# Side-chain changes in a nanobody modelled against a DAGKc domain-containing protein

A methionine on a β-strand lay at the centre of the site studied here, within reach of all three complementarity-determining regions (CDRs) of the starting nanobody. The target was a DAGKc domain-containing protein from Alphaproteobacteria, of which this sequence may be a single domain. All structures and outcomes were computational predictions, and none was checked by experiment.

Target sequence: MIAPSVLDEILVFVNAQGGSADVVPKLREQWASIHFTHCFEDELCLEKPVREGDTANVYVVDGSEHCMKITSDPDFATGVLIAELSE

Starting nanobody (VHH) sequence: QVQLVESGGSLVQPGGSLRLSCAASGRTSGVFAMGWFRQAPGKEREFVAAILFFFDTENYADSAKGRFTLSRDNTKNTVYLQMNSLKPDDTAVYYCAAGRLNMDPRDPEDYAYWGQGTQVTVSS

The two are predicted to dock like this:
Amino acid sequence: MIAPSVLDEILVFVNAQGGSADVVPKLREQWASIHFTHCFEDELCLEKPVREGDTANVYVVDGSEHCMKITSDPDFATGVLIAELSE
Amino acid sequence: QVQLVESGGSLVQPGGSLRLSCAASGRTSGVFAMGWFRQAPGKEREFVAAILFFFDTENYADSAKGRFTLSRDNTKNTVYLQMNSLKPDDTAVYYCAAGRLNMDPRDPEDYAYWGQGTQVTVSS
Repeated sequence: MIAPSVLDEILVFVNAQGGSADVVPKLREQWASIHFTHCFEDELCLEKPVREGDTANVYVVDGSEHCMKITSDPDFATGVLIAELSE
Repeated sequence: QVQLVESGGSLVQPGGSLRLSCAASGRTSGVFAMGWFRQAPGKEREFVAAILFFFDTENYADSAKGRFTLSRDNTKNTVYLQMNSLKPDDTAVYYCAAGRLNMDPRDPEDYAYWGQGTQVTVSS
């Protein structure tokens, strides 16, 4: 479960730092209990982000029962995916 | 747009060890899982082991637990399957597979990319 206020903070951080893969280690330093990963937005198919940023969108990922699924519900999320926007 | 190349399959005696490698190339930024499946003659393809990159979790079939170990190259894009205490029942073609997000690592239908396979034969 990831609180909406935490998602807001992550978005602010990503907007300030940029949405490249380099942001993931920085995010892990700030929120050590959250699993962060990076991809490019065009590698996702019709998924809806929980937050939209200047250079990246933010998605939440459910890792329960050893699966990996993008979810629209932060209550079931254990991970955050930073999807970098291209031009 | 991901190519998977397996290597390491060989003939070994029972009790022996092998290390399989799978190198992914191409557009690998969208790969969130890599796993191993195997298919013996006359049998259905079965799950062996997988690593989920997002959560760094490993999944093993019951037949592999305690004997097989996954590892991942620190530079990414390559996973290894260390197979110890091999038994004749382990004889099969071993396939590497790679998956995107939104997947169950045990379900072969959830994997988008497949290698051509490498033969492992355990025989005295």

Residues were numbered sequentially along each chain, without an antibody numbering scheme. The central methionine, target Met68, was flanked by nonpolar strand residues, including Val61, Ile70 and Leu81. Nearby lay the acidic Asp42, Glu43 and Glu47, and a loop running from Gly63 to His66. Each trial altered the best design available at the time, termed the working design, and was compared with it.

## Trial 1: p.Leu52Trp

Predicted affinity went down for the p.Leu52Trp variant. Binder Leu52, in CDR2, had rested against target Met68, but with tryptophan there the complex could not be modelled reliably. The indole may have been too bulky for the space beside the methionine. The starting nanobody remained the working design.

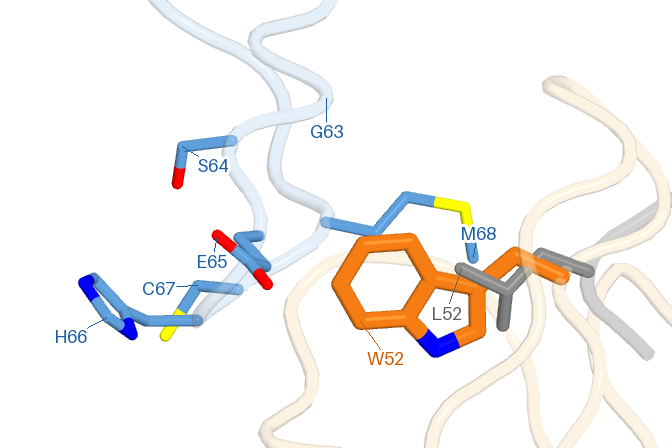
The p.Leu52Trp site with target Gly63 to Met68, showing the old side chain in gray, the new one in orange and target residues in blue. The close-ups each come from a single predicted structure, whose polar contacts are dashed; some don't hold up in repeat predictions, and the text doesn't count them.

## Trial 2: p.Leu101Ile

The predicted effect of p.Leu101Ile on binding was favorable. Both side chains at this CDR3 position packed against target Val61, Met68 and Ile70, and the only added contact was elsewhere, between binder Arg27 and target Glu43. Isoleucine branches closer to the backbone and may have fitted this nonpolar patch better, although the contacts did not show why. The mutation was carried forward.

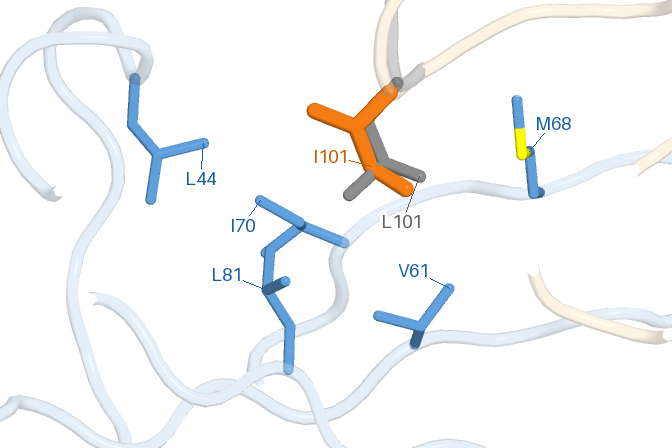
The p.Leu101Ile site with target Leu44, Val61, Met68, Ile70 and Leu81.

## Trial 3: p.Asn102Gln

The p.Asn102Gln variant showed reduced binding in the prediction. Binder Asn102, in CDR3, had formed hydrogen bonds to target Glu47 and the Ile70 backbone, while its own backbone paired with that of Met68. Glutamine kept the Glu47 and Ile70 bonds and packed against Ile70, but the backbone pairing disappeared, as did the contact of binder Ile101 with Met68. The extra methylene probably displaced the loop from the target strand. The mutation was discarded.

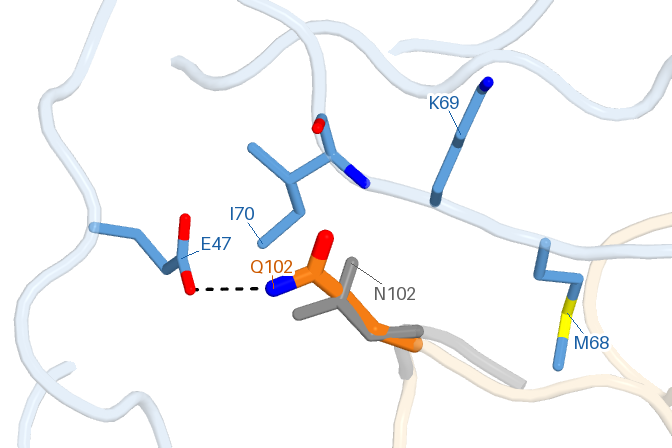
The p.Asn102Gln site with target Glu47, Met68, Lys69 and Ile70.

## Trial 4: p.Phe54Trp

The p.Phe54Trp variant was predicted to be a weaker binder than the working design and was not retained. In CDR2, Phe54 had lain against target His35, Thr37, Val61, Gly79, Val80 and Leu81. Tryptophan exchanged Val80 and Leu81 for Gly63 and Met68. CDR1 also made different contacts: binder Ser29 and Gly30 lost their hydrogen bonds to target Glu43, and Ser29 bonded to His38 instead. The larger ring seemed to sit differently on the strands and disturb the neighbouring loop.

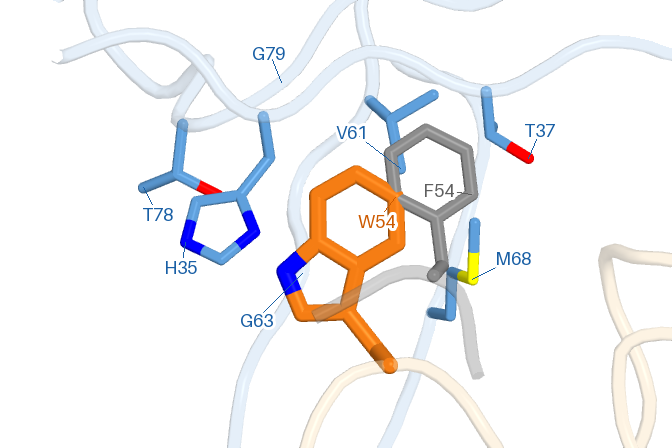
The p.Phe54Trp site with target His35, Thr37, Val61, Gly63, Met68 and Gly79.

## Trial 5: p.Gly30Lys and p.Met103Val

For p.Gly30Lys with p.Met103Val, the prediction was greatly impaired binding. In CDR1, Lys30 touched target Glu43 but lost the backbone hydrogen bond made by glycine, and it formed no salt bridge. In CDR3, Val103 kept the packing and backbone pairing of methionine with target Met68, yet the adjacent binder Asn102 lost its own bond to that residue. Either loop could have been responsible, and both mutations were dropped.

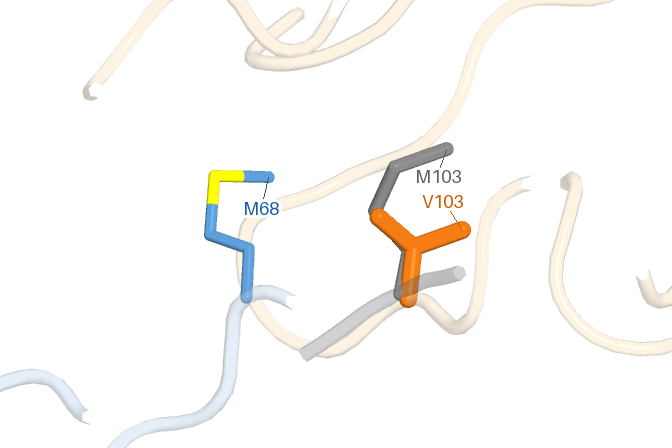
The p.Met103Val site with target Met68.

## Trial 6: p.Asn102Tyr

Predicted affinity fell sharply with p.Asn102Tyr. No dependable pose emerged to replace the hydrogen bonds of asparagine with target Glu47, Met68 and Ile70. Together with the glutamine result, this suggested that the position suited a short polar side chain that let CDR3 lie close to the strand. Asn102 was kept.

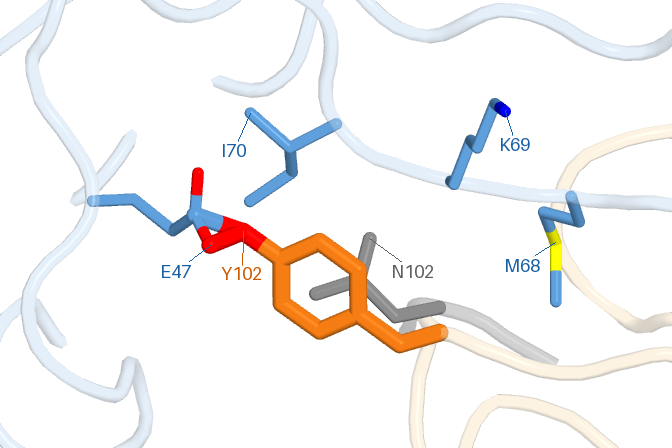
The p.Asn102Tyr site with target Glu47, Met68, Lys69 and Ile70.

## Trial 7: p.Phe55His and p.Met103Tyr

The combined effect of p.Phe55His and p.Met103Tyr on predicted binding was strongly detrimental. Binder Phe55, in CDR2, had covered target His35, Val61, Asp62, Gly63, Met68 and Gly79, while Met103 had lain along Met68. The variant's placement on the target was too uncertain to interpret. A smaller, more polar ring at 55 or a bulkier residue at 103 might each have spoiled the fit, and neither was adopted.

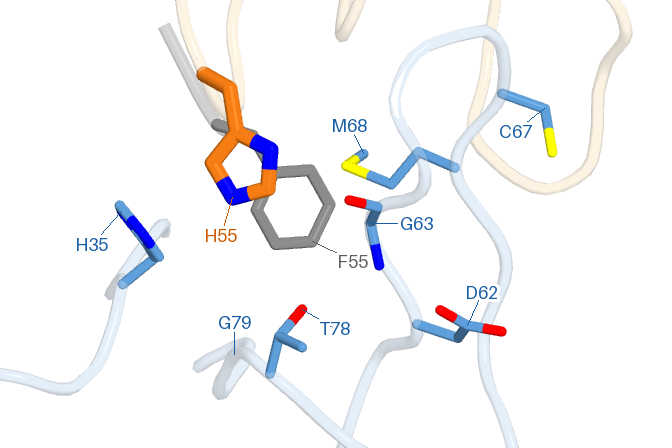
The p.Phe55His site with target His35, Asp62, Gly63, Met68 and Gly79.

## Trial 8: p.Phe54Met

The p.Phe54Met variant showed improved predicted binding and became the working design. Methionine retained the contacts of phenylalanine with target His35, Thr37, Val61, Gly79 and Leu81, losing only Val80, while binder Asn102 gained contact with target Lys69. A flexible nonpolar chain may have followed this surface more easily than a rigid ring, which would also fit the result with tryptophan.

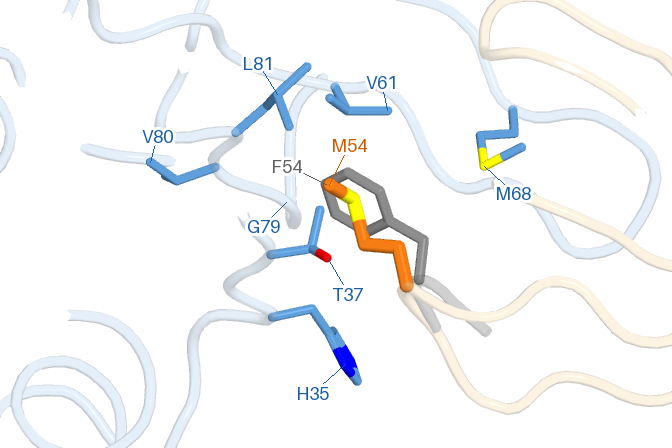
The p.Phe54Met site with target His35, Thr37, Val61, Gly79, Val80 and Leu81.

## Trial 9: p.Arg100Gly

The p.Arg100Gly variant was essentially no different from the working design in predicted binding. Arg100, in CDR3, had only grazed target Glu43 and Met68, and glycine retained a marginal contact with Met68. Binder Phe32 and Met103 stopped packing against Met68, and Asn102 against Lys69, without evident cost. The arginine apparently contributed little, but it stayed because its removal brought no gain.

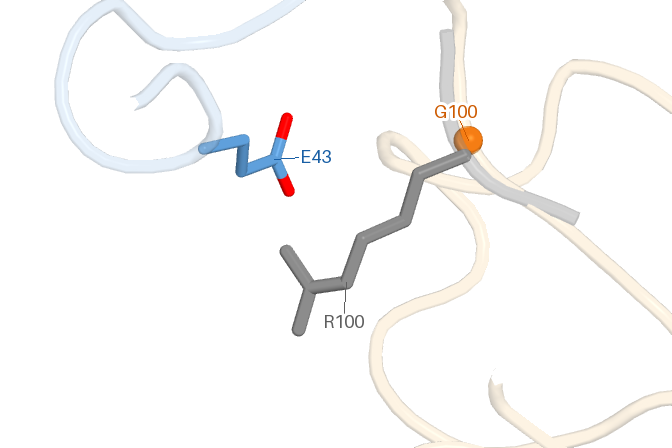
The p.Arg100Gly site with target Glu43.

## Trial 10: p.Ile101Arg and p.Arg106Gln

Modelling of p.Ile101Arg with p.Arg106Gln indicated severely impaired binding. Arg101 formed a salt bridge with target Glu47 and still touched Ile70, but it gave up Val61 and Met68. Further along CDR3, Gln106 lost the faint contact of arginine with target His66. The hydrogen bond from binder Gly30 to Glu43 and the packing of Met103 against Met68 also disappeared. Placing a charge at a nonpolar contact was the likelier cause, though the mutations were not separated. Both were rejected.

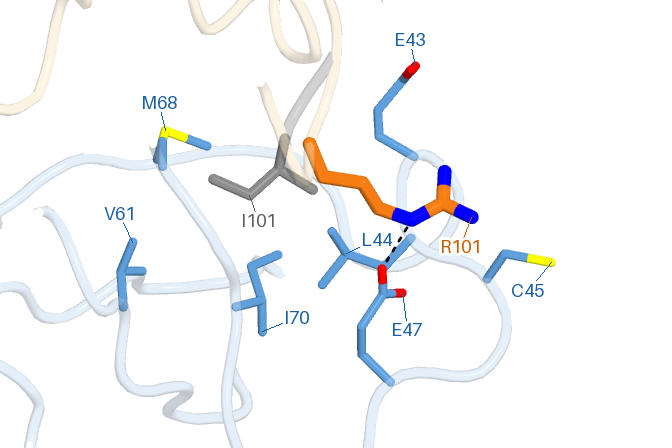
The p.Ile101Arg site with target Leu44, Glu47, Val61, Met68 and Ile70.

## Trial 11: p.Asp104Ser

Predicted affinity stayed about the same with p.Asp104Ser. Asp104, in CDR3, had packed against target Cys67, which the smaller serine only brushed, and binder Asn102 lost contact with Lys69. Neither the charge nor the packing at position 104 appeared important. The working design was unchanged.

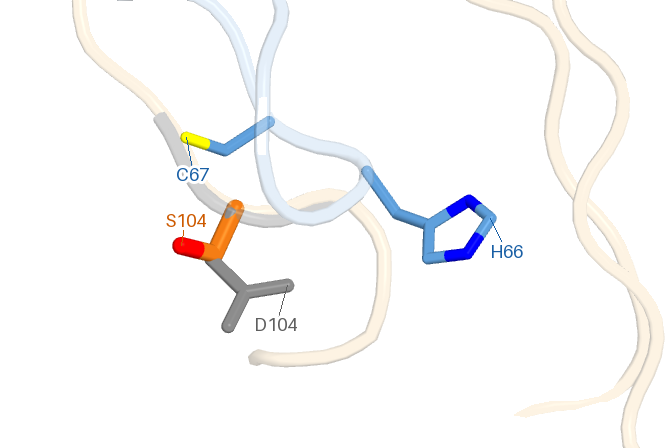
The p.Asp104Ser site with target His66 and Cys67.

## Trial 12: p.Ile101Leu

The predicted effect of p.Ile101Leu, which restored the original residue, was markedly detrimental. Leucine again met target Val61, Met68 and Ile70, as isoleucine had. Elsewhere, binder Met54 gained Val80 and Asn102 lost Lys69. These small differences did not explain so large a fall, but its direction agreed with trial 2, now with methionine at position 54. Isoleucine was retained.

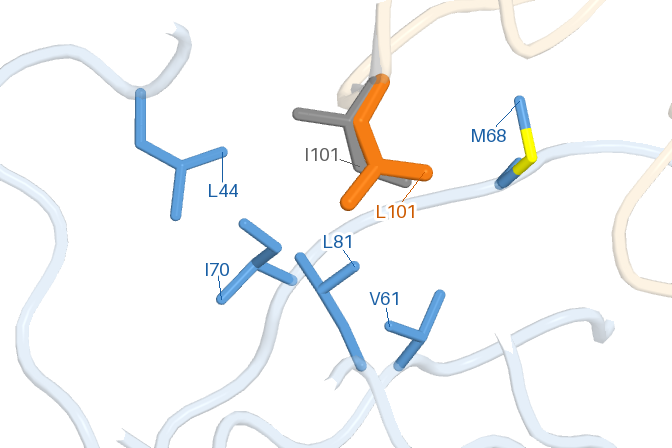
The p.Ile101Leu site with target Leu44, Val61, Met68, Ile70 and Leu81.

## Trial 13: p.Leu52Lys and p.Pro105Val

The variant carrying p.Leu52Lys and p.Pro105Val showed improved binding in the model. Leu52 had packed against target Cys67 and Met68. Lysine kept the Met68 contact and formed hydrogen bonds to the backbone of Gly63, Glu65 and Cys67. Its slender chain could plausibly pass the methionine and present an amino group to these carbonyls, which neither leucine nor tryptophan could offer.

In CDR3, Val105 preserved the packing of proline against target His66 and added a backbone hydrogen bond to it, consistent with valine having the amide hydrogen that proline lacks. The gain could not be assigned to either mutation alone, and both entered the working design.

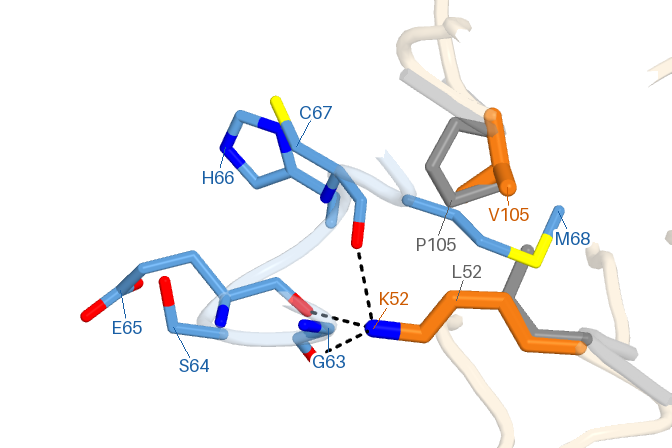
The p.Leu52Lys and p.Pro105Val sites with target Gly63 to Met68.

## Trial 14: p.Phe32Gly

The p.Phe32Gly variant was predicted to bind far more weakly than the working design. Phe32, in CDR1, had packed against target Thr37, Cys39, Met68 and Leu81, whereas glycine scarcely reached Met68. Binder Ser29 also lost its hydrogen bond to target Glu43. Removing the ring probably left a nonpolar gap and loosened CDR1, so phenylalanine was kept.

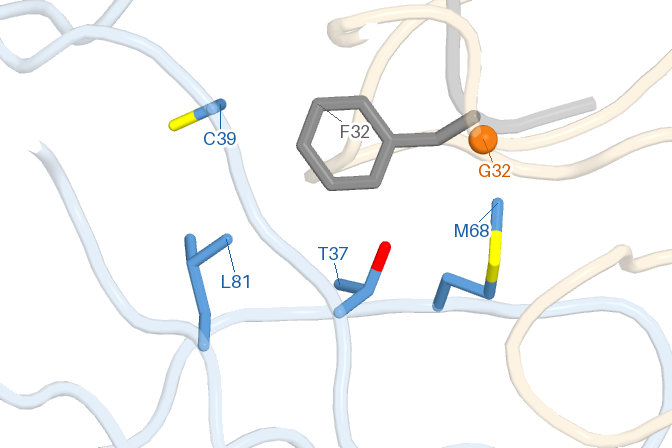
The p.Phe32Gly site with target Thr37, Cys39, Met68 and Leu81.

## Trial 15: p.Phe55Tyr

For p.Phe55Tyr, the prediction was largely unaltered binding. Phe55 had been in contact with target His35, Val61, Gly63 and Gly79. Tyrosine covered a similar area, also reached Met68 and Thr78, and formed hydrogen bonds to Thr78 and the backbone of Val61 and Gly63. These bonds may only have repaid the cost of removing water from the hydroxyl group. The mutation was not carried forward.

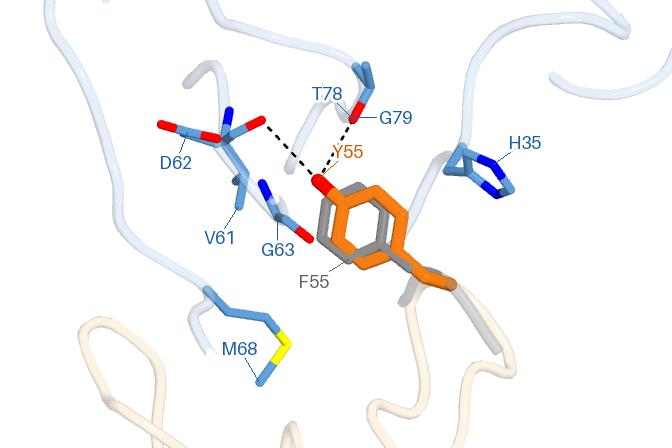
The p.Phe55Tyr site with target His35, Val61, Gly63, Met68, Thr78 and Gly79.

## Trial 16: p.Arg106Leu

Predicted affinity remained about the same for p.Arg106Leu. Binder Arg106 packed against target His66 in the working design, and leucine did likewise, suggesting that the contact did not require a positive charge. Arginine was left in place.

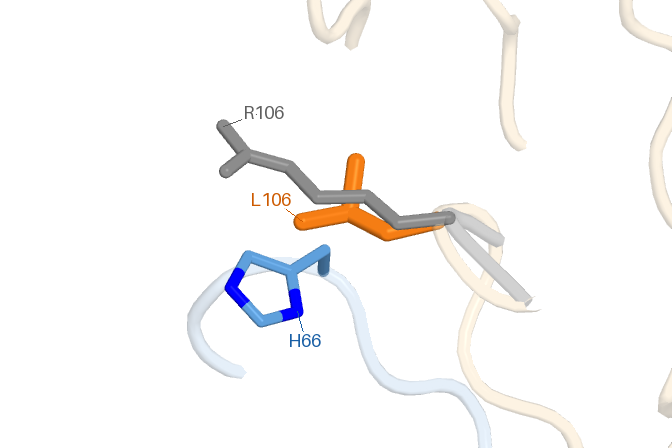
The p.Arg106Leu site with target His66.

## The final design

The best design overall came from trial 13 and carried p.Leu52Lys, p.Phe54Met, p.Leu101Ile and p.Pro105Val. It was predicted to bind far better than the starting nanobody, and its interface was modelled with confidence.

Final sequence: QVQLVESGGSLVQPGGSLRLSCAASGRTSGVFAMGWFRQAPGKEREFVAAIKFMFDTENYADSAKGRFTLSRDNTKNTVYLQMNSLKPDDTAVYYCAAGRINMDVRDPEDYAYWGQGTQVTVSS

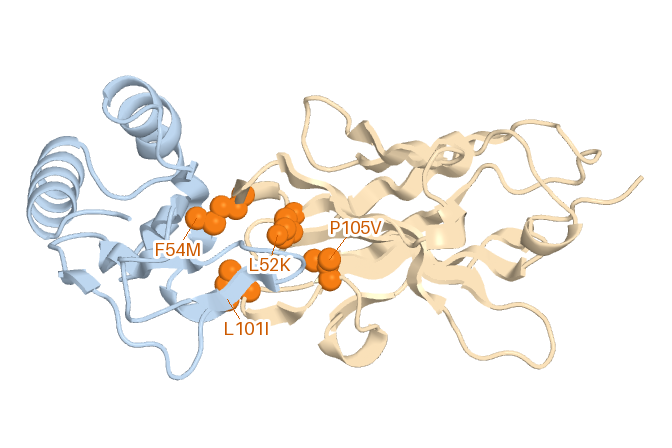
The final complex, with the target in pale blue, the binder in pale orange and side chains that differ from the start as orange spheres.

## What the predictions favored at this site

The predictions favored well-fitted nonpolar side chains around target Met68, Val61, Ile70 and Leu81. On the binder, these were phenylalanine at 32, a flexible methionine at 54, isoleucine in preference to leucine at 101, and phenylalanine or tyrosine at 55.

Polar contacts surrounded this core. A short asparagine at binder position 102 reached target Glu47 and Ile70, and the backbone at 102 and 103 paired with Met68. Lysine at 52 and valine at 105, favored as a pair, bonded to the target backbone between Gly63 and Cys67. In CDR1, Arg27 formed salt bridges with target Asp42 and Glu43, and Ser29 and Gly30 bonded to Glu43, although none of these was varied alone. Positions 100, 104 and 106 tolerated the single substitutions tried.

The predictions argued against tryptophan at 52 or 54, larger residues at 102 and removal of the ring at 32. Arginine at 101, lysine at 30, histidine at 55, and valine or tyrosine at 103 were also suspect, though each was tried only in a pair. New hydrogen bonds or salt bridges did not by themselves ensure better predicted binding, and the favored designs preserved both the nonpolar core and the backbone pairing with Met68.